# Designing an antibody Fv against PurS

The target is phosphoribosylformylglycinamidine synthase subunit PurS from Actinomycetota: MKATIYITRRPDIADPQGAAVLRGVHDLGFAQVDSIRIDKVITIELGATDLDGARADVEAMCEKLLANPVMEDYRIVLHEDDGDA

The starting Fv, numbered sequentially along each chain: VH: EVQLLESGGGVVQPGGSLRLSCAASGFTLSNSTMNWVRQAPGRGLEWVSAIRGISGRTYYADSVKGRFTISRDNSKNTLYLQMNSLRAEDTAVYYCAKESVLEVPEDYYAAIDYWGQGTLVTVSS VL: DIVMTQSPLSLPVTPGEPASISCRSSQSNPYPGLPDQLDWYLQKPGQSPQLLIYLVSNRLSGVPDRFSGSGSGTDFTLKISRVEAEDVGVYYCMQLSSSRYTFGQGTRLEIK

Here is the predicted structure of the unmutated complex.
Amino acid sequence: MKATIYITRRPDIADPQGAAVLRGVHDLGFAQVDSIRIDKVITIELGATDLDGARADVEAMCEKLLANPVMEDYRIVLHEDDGDA
Amino acid sequence: EVQLLESGGGVVQPGGSLRLSCAASGFTLSNSTMNWVRQAPGRGLEWVSAIRGISGRTYYADSVKGRFTISRDNSKNTLYLQMNSLRAEDTAVYYCAKESVLEVPEDYYAAIDYWGQGTLVTVSS
Amino acid sequence: DIVMTQSPLSLPVTPGEPASISCRSSQSNPYPGLPDQLDWYLQKPGQSPQLLIYLVSNRLSGVPDRFSGSGSGTDFTLKISRVEAEDVGVYYCMQLSSSRYTFGQGTRLEIK
């Protein structure tokens, strides 16, 4: 089983990395770019047989470690191992 | 079979306190995010609070933050809502609700799909 | 905070005719390529809410195929192709953002 975790900063939280990249993009001559945001994607492989249990474990990893609960939101997607191309 | 059974509703004066219970069966409470949602008489649904499964992290609507506390007792498989400093606008039917993992093509996501029958809280002088 | 705005708030329908309910969110989905976290609930008279459609367009098992959901970004629609008497109740959209759930105001569907 695989889990993909999408982590984004909350809209009201400053993104200094995105701001620095935006300045760099403007310096390169792309003045039409209005905003840049840097997010994270984490891929996890785990040996789980129960979907509810797997979701709960991955959620706990997000709450305890993988996402900053003050500054970030996350979204979990679970994938079946069999049947994937 | 998933079942959620709320209790502890009643009539209380403004400034009073009340604790709601939600007895869960058919699943392990600590494996699911649990929610409280309320509905004032003749009004729409309003989310109140959530508690995450394993982590136990809690979340609150601004309207109840600092006055309400969500908790659970895993040994009793029971969810609680402690309501303090009650106000007339807290008058509502209170539902507990369970999130589950639901299928979309090739993926799985969480959504609230099980609700209790609700318990009525009336705050009046 | 997200504001969810439903229209119409009252929807009288003749049995057998279609119905359409709008839901507008004040914020767009921040996860390009993932389904919007937009769910639809029905509360029949005297009952608890029940999930109908999750992630915009996925019907929960046992929900009749006359119900369909669509939309993206900030605009979402629930359609009933032929309204039946059992469809009477209040329909709510709901969105999850920043660990908070927000419901729309509800649309009361009635048989006229």

Every structure and outcome here is a computed prediction, with nothing measured at the bench.

## Phenylalanine in place of heavy-chain Tyr108, alanine in place of light-chain Leu34, methionine in place of light-chain Pro35

Predicted binding is reduced, and the candidate finds no reliable pose. Heavy-chain Tyr108 had rested on target Leu51, Leu78 and Glu80, while both light-chain residues met target Arg75. Any of the three substitutions could be responsible.

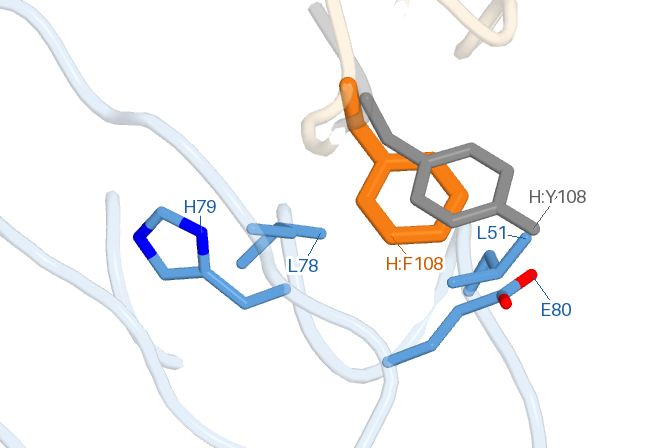
Heavy-chain Tyr108 (gray) and its phenylalanine replacement (orange), overlaid on the earlier pose near target Leu51, Leu78 and Glu80 (blue). Dashes in these pictures mark polar contacts in a single prediction; the text follows the consensus of the predictions, so the two can differ.

## Isoleucine, tyrosine and proline in place of heavy-chain Thr33, Arg57 and Glu103

Predicted binding is essentially unchanged, so the starting design stays. Heavy-chain Thr33's hydrogen bond to target Glu59 disappears, as does heavy-chain Arg57's salt bridge to target Glu63. The tyrosine instead lies against target Ala60, Glu63 and Lys64, perhaps compensating.

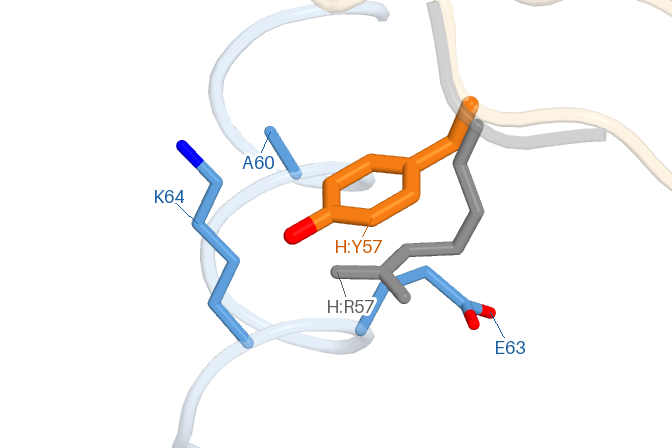
Tyrosine in place of heavy-chain Arg57, overlaid in the new pose beside target Ala60, Glu63 and Lys64.

## Asparagine in place of heavy-chain Arg57, aspartates in place of light-chain Asn29 and Pro30

Computed binding goes down, with no dependable pose. Losing the salt bridge to target Glu63 while adding two acids may suit this acidic target poorly.

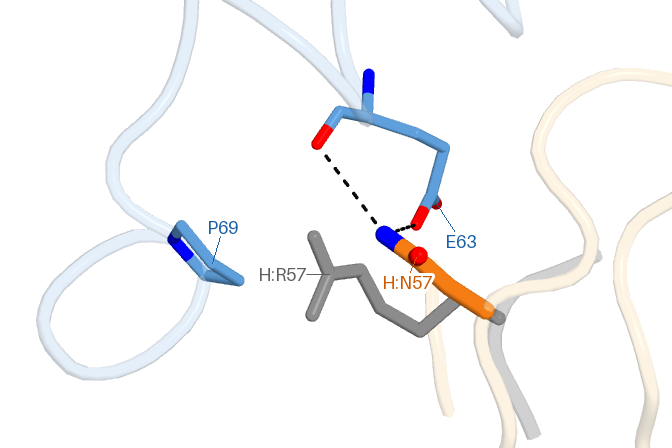
Asparagine in place of heavy-chain Arg57, near target Glu63 and Pro69.

## Aspartate in place of heavy-chain Ser55, threonine in place of light-chain Asp36, histidine in place of light-chain Ser98

This candidate underperforms in silico and cannot be placed confidently. Heavy-chain Ser55 sat against target Glu63, which could repel an aspartate, and light-chain Ser98 had hydrogen-bonded to target Asp73.

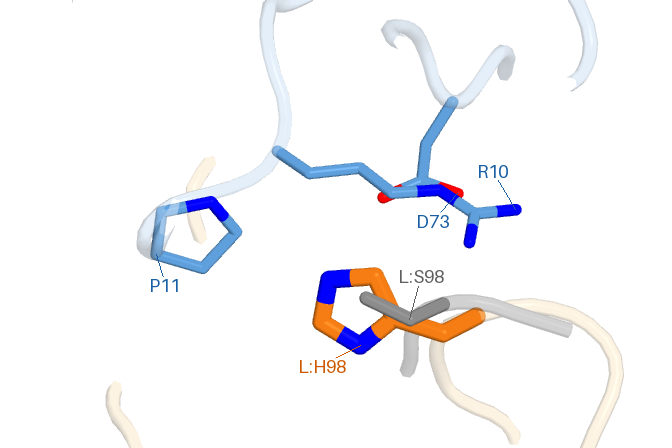
Histidine in place of light-chain Ser98, near target Arg10 and Asp73.

## Valine in place of heavy-chain Arg57, leucine in place of light-chain Tyr31, phenylalanine in place of light-chain Pro35

Predicted binding is weaker, and the pose is uncertain. Valine cannot pair with target Glu63, and leucine lacks the ring that covered target Tyr6, Thr8 and Arg75; either could contribute.

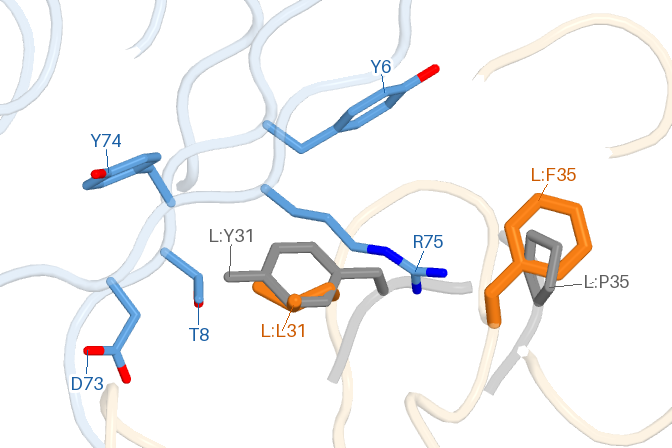
Light-chain Leu31 and Phe35, overlaid on the earlier pose near target Tyr6, Thr8 and Arg75.

## Valine in place of heavy-chain Ile54

Computed binding holds about level, and the substitution is left behind. Valine keeps target Ala56 and Ala60 but no longer reaches Asp57, suggesting that the extra carbon adds little on this helix.

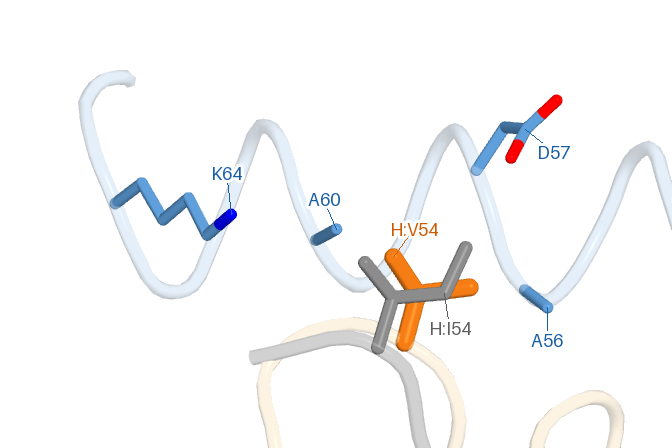
Valine in place of heavy-chain Ile54, beside target Ala56, Asp57 and Ala60.

## Isoleucine in place of heavy-chain Tyr109

Predicted binding is improved, making this the running best. The tyrosine lay against target Arg75 and Val77, whereas isoleucine only grazes Arg55, Ile76 and Val77. The contacts do not explain the gain.

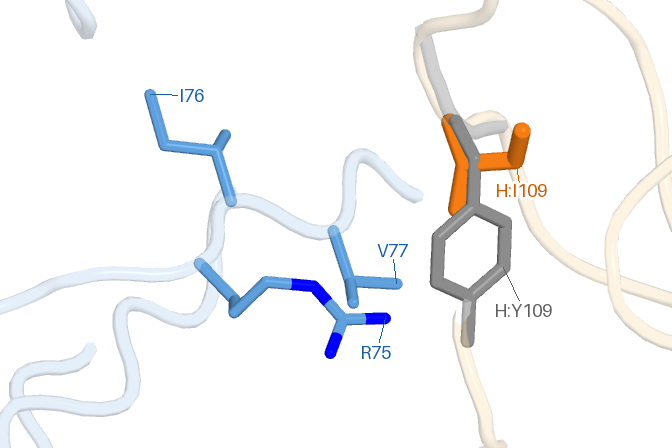
Isoleucine in place of heavy-chain Tyr109, near target Arg75, Ile76 and Val77.

## Aspartate and tyrosine in place of heavy-chain Val101 and Ile109, phenylalanine in place of light-chain Tyr31

The predicted effect is negative, and no convincing pose emerges. The candidate reverses the previous gain and puts a charge where heavy-chain Val101 met target Leu51 and Arg55, so the phenylalanine cannot be judged separately.

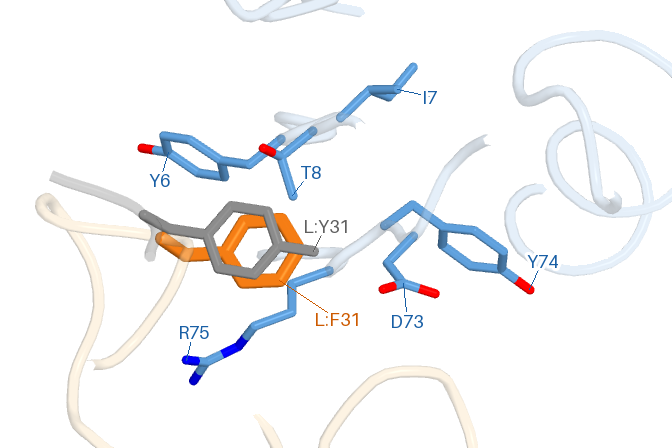
Phenylalanine in place of light-chain Tyr31, near target Tyr6, Thr8 and Arg75.

## Arginine in place of light-chain Ser97

Computed binding goes up, and the arginine is carried forward. Neither residue touches the target consistently, so direct contacts offer no explanation, although added positive charge might suit an acidic partner.

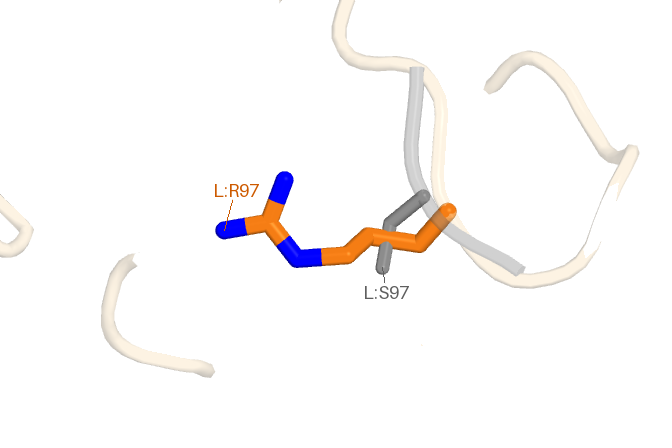
Arginine in place of light-chain Ser97, with no target residue close enough to draw.

## Leucine in place of light-chain Gln37

Predicted binding is much weaker. Glutamine only brushed target Arg75 and leucine settles against it, so the contacts do not account for the drop. Possibly a polar group is needed beside that charged side chain.

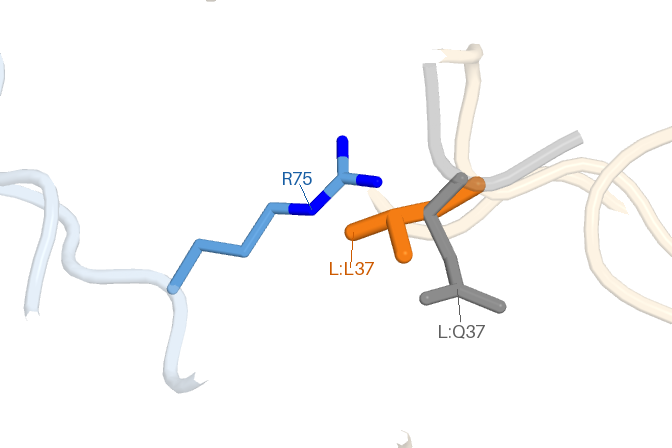
Leucine in place of light-chain Gln37, beside target Arg75.

## Tryptophan in place of heavy-chain Thr33, glutamate in place of light-chain Tyr31, threonine in place of light-chain Ser99

Computed binding falls sharply, leaving no trustworthy pose. Tryptophan may crowd target Glu59, the threonine's former hydrogen-bond partner, while glutamate replaces the ring on target Tyr6, Thr8 and Arg75 with a charge.

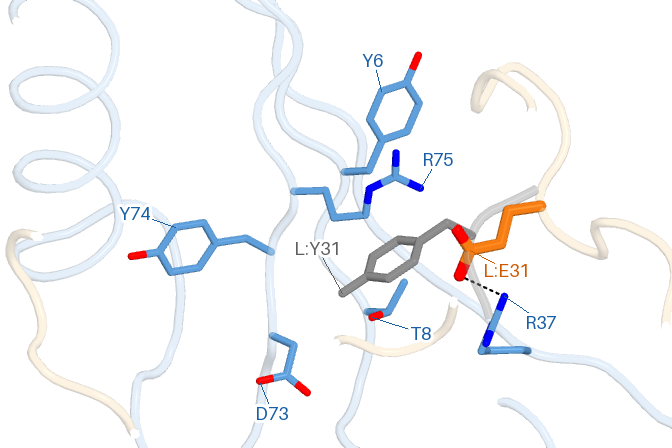
Glutamate in place of light-chain Tyr31, near target Tyr6, Asp73 and Arg75.

## Lysine and proline in place of heavy-chain Arg52 and Gly53, phenylalanine in place of light-chain Tyr31

This candidate outperforms the running best in silico and replaces it. Lysine keeps the salt bridge to target Glu59 but loses the one to Glu63. Proline trades a backbone hydrogen bond to target Glu59 for packing against Ala56 and Glu59. Phenylalanine retains target Tyr6, Thr8 and Arg75 and adds Ile7, Asp73 and Tyr74. Broader packing may outweigh the lost polar contacts, but no single substitution can be credited.

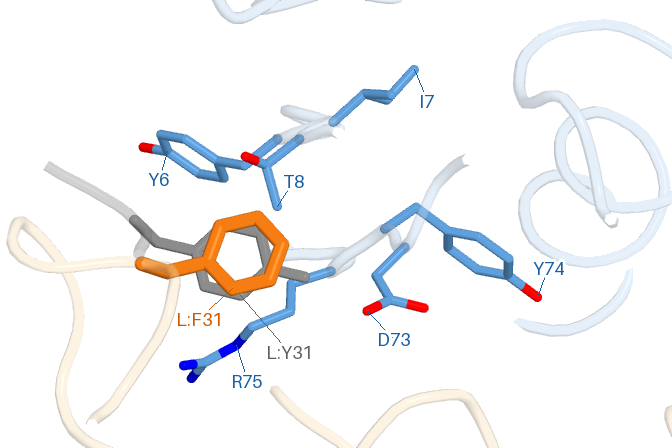
Phenylalanine in place of light-chain Tyr31, among target Tyr6, Ile7, Thr8, Asp73, Tyr74 and Arg75.

## Methionine in place of heavy-chain Glu106, tyrosine and phenylalanine in place of light-chain Phe31 and Leu34

Predicted binding is reduced. The tyrosine hydrogen-bonds to target Tyr74's backbone but loses Ile7, the phenylalanine adds target Val77, and the methionine's backbone bonds to target His79. Meanwhile light-chain Pro35 loses its backbone hydrogen bond to target Arg75, hinting that the bulkier residues shift this loop.

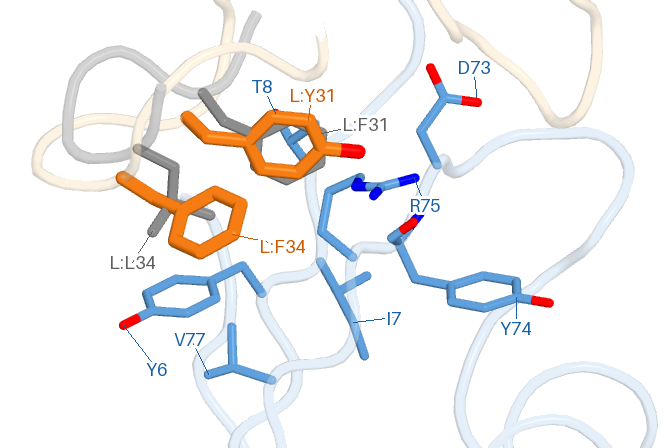
Light-chain Tyr31 and Phe34, near target Tyr6, Tyr74, Arg75 and Val77.

## Serine and tryptophan in place of heavy-chain Asn31 and Asp107, tryptophan in place of light-chain Leu34

The predicted effect is strongly negative, with no credible pose. Heavy-chain Asp107 had met target Val77 and His79, and light-chain Leu34 target Tyr6 and Arg75. Two tryptophans may be too bulky against these strands.

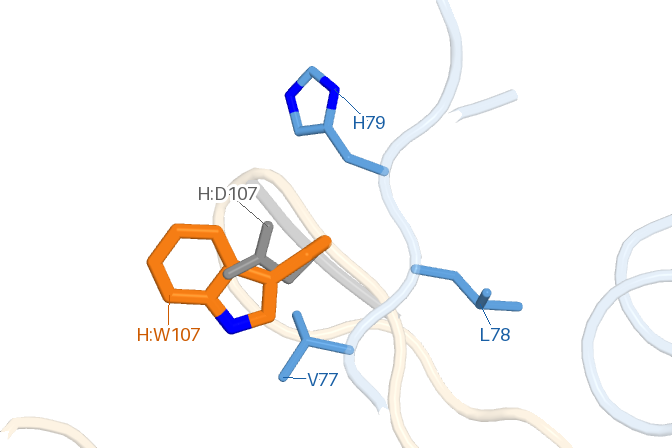
Tryptophan in place of heavy-chain Asp107, near target Val77, Leu78 and His79.

## Glycine and serine in place of heavy-chain Pro105 and Asp107, proline in place of light-chain Asp36

Predicted binding is stronger, and all three enter the running best. Serine gives up the hydrogen bond to target His79, glycine makes no lasting contact, and proline only skims target Arg75. Light-chain Pro30 gains target Thr8, while light-chain Gln37 loses Arg75. Shedding two acids or reshaping the loops may help more than any direct contact.

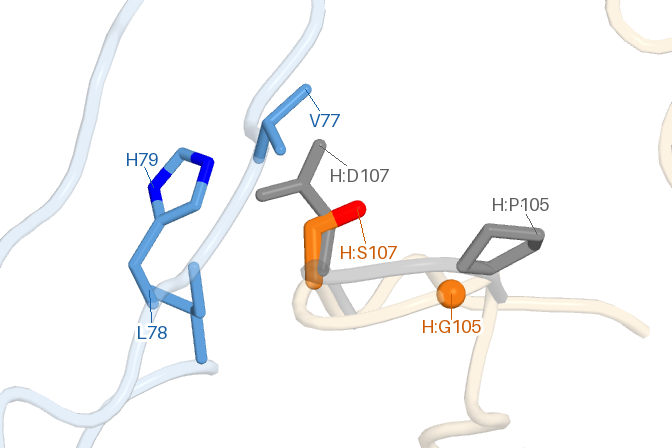
Heavy-chain Gly105 and Ser107, with target Val77, Leu78 and His79.

## Arginine and tyrosine in place of heavy-chain Ile54 and Ser107, glutamine in place of light-chain Ser98

The predicted effect is roughly neutral, so the running best stands. Arginine gains a salt bridge to target Asp57 but loses Ala60, tyrosine leans on target Val77 and His79, and glutamine reaches target Arg10 and Asp73. Additional contacts bring no clear benefit here.

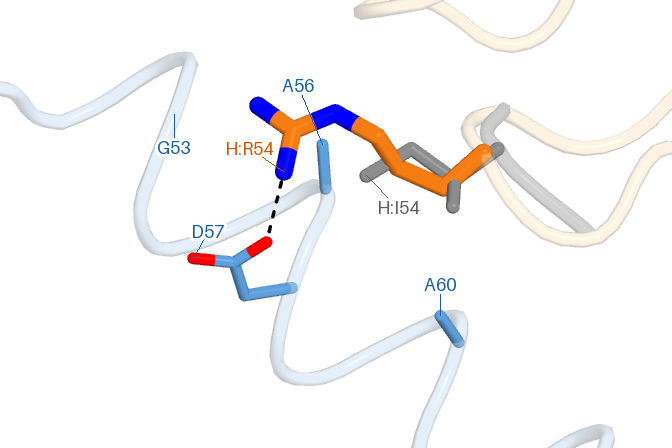
Arginine in place of heavy-chain Ile54, beside target Ala56, Asp57 and Ala60.

## Asparagine in place of heavy-chain Tyr108

Computed binding goes down. Asparagine keeps target Leu51 and the backbone hydrogen bond with Leu78, but loses the packing on Leu78 and Glu80 and the hydrogen bond to Glu80. The tyrosine side chain therefore appears to matter beyond the backbone pairing.

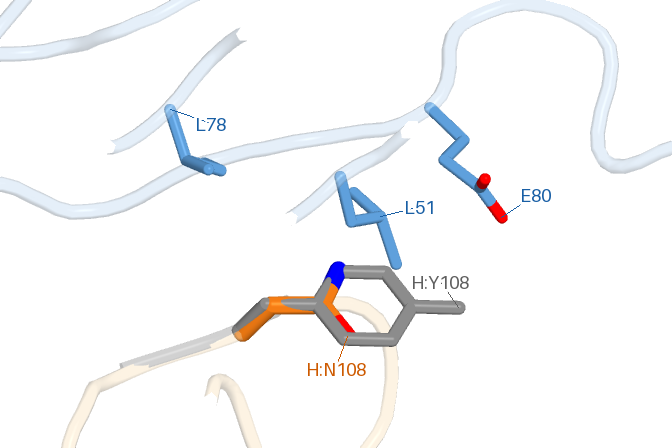
Asparagine in place of heavy-chain Tyr108, near target Leu51, Leu78 and Glu80.

## Leucine in place of heavy-chain Arg57, arginine and tyrosine in place of light-chain Leu34 and Ser98

The candidate underperforms in silico. Leucine loses the salt bridge and hydrogen bond to target Glu63, and arginine loses contact with target Arg75, possibly through repulsion. The tyrosine's contacts with target Arg10, Glu72 and Asp73, and a new salt bridge from light-chain Arg97 to target Asp73, apparently fail to compensate.

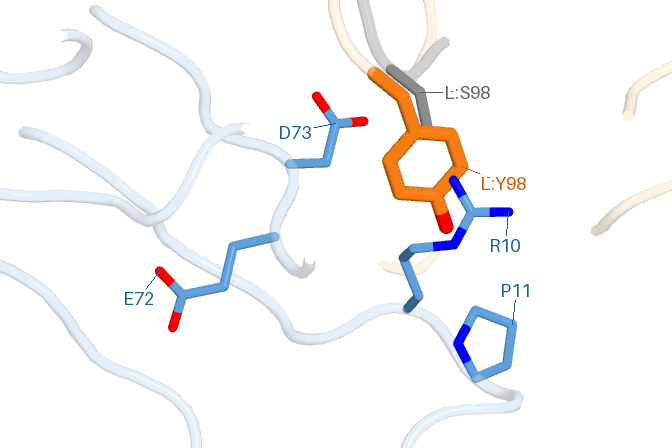
Tyrosine in place of light-chain Ser98, near target Arg10, Glu72 and Asp73.

## The resulting design

The overall best carries heavy-chain Lys52, Pro53, Gly105, Ser107 and Ile109 with light-chain Phe31, Pro36 and Arg97. Its predicted binding is far stronger than the starting design's, though confidence in the modelled interface is only moderate.

Its sequence: VH: EVQLLESGGGVVQPGGSLRLSCAASGFTLSNSTMNWVRQAPGRGLEWVSAIKPISGRTYYADSVKGRFTISRDNSKNTLYLQMNSLRAEDTAVYYCAKESVLEVGESYIAAIDYWGQGTLVTVSS VL: DIVMTQSPLSLPVTPGEPASISCRSSQSNPFPGLPPQLDWYLQKPGQSPQLLIYLVSNRLSGVPDRFSGSGSGTDFTLKISRVEAEDVGVYYCMQLRSSRYTFGQGTRLEIK

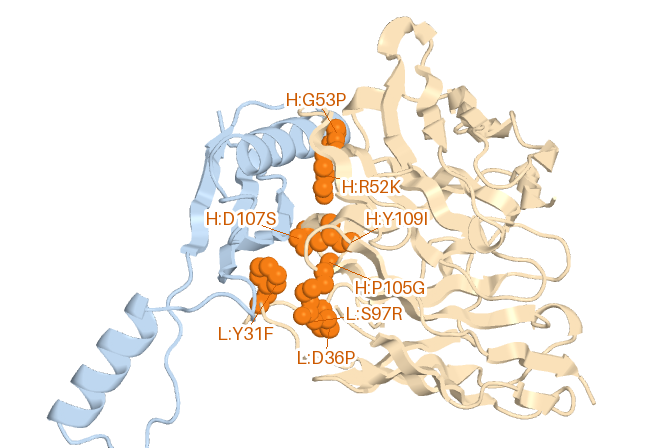
The final complex, with the target pale blue, the binder pale orange and substituted side chains as orange spheres.

## What PurS wants from a binder

Along the target's acidic helix, the predictions favor heavy-chain Lys52 and Arg57 paired with target Glu59 and Glu63, although a candidate with tyrosine at heavy-chain 57 holds level. Nonpolar heavy-chain Pro53 and Ile54 cover the helix around target Ala56 and Ala60, with valine an equal alternative to the isoleucine.

On the target's strands, they favor two aromatic anchors: heavy-chain Tyr108 on target Leu51, Leu78 and Glu80, and light-chain Phe31 across target Tyr6 to Thr8 and Asp73 to Arg75. Compact nonpolar heavy-chain Val101 and light-chain Leu34 flank them, while light-chain Pro35 and Ser98 hydrogen-bond to target Arg75 and Asp73. Heavy-chain Ile109 and light-chain Arg97 each improve predicted binding without firm contacts.

The clearest things to avoid are leucine at light-chain 37 and asparagine at heavy-chain 108. Less certainly, because they come only in combinations, the predictions also disfavor added acids, tryptophans at the interface and replacements for light-chain Leu34.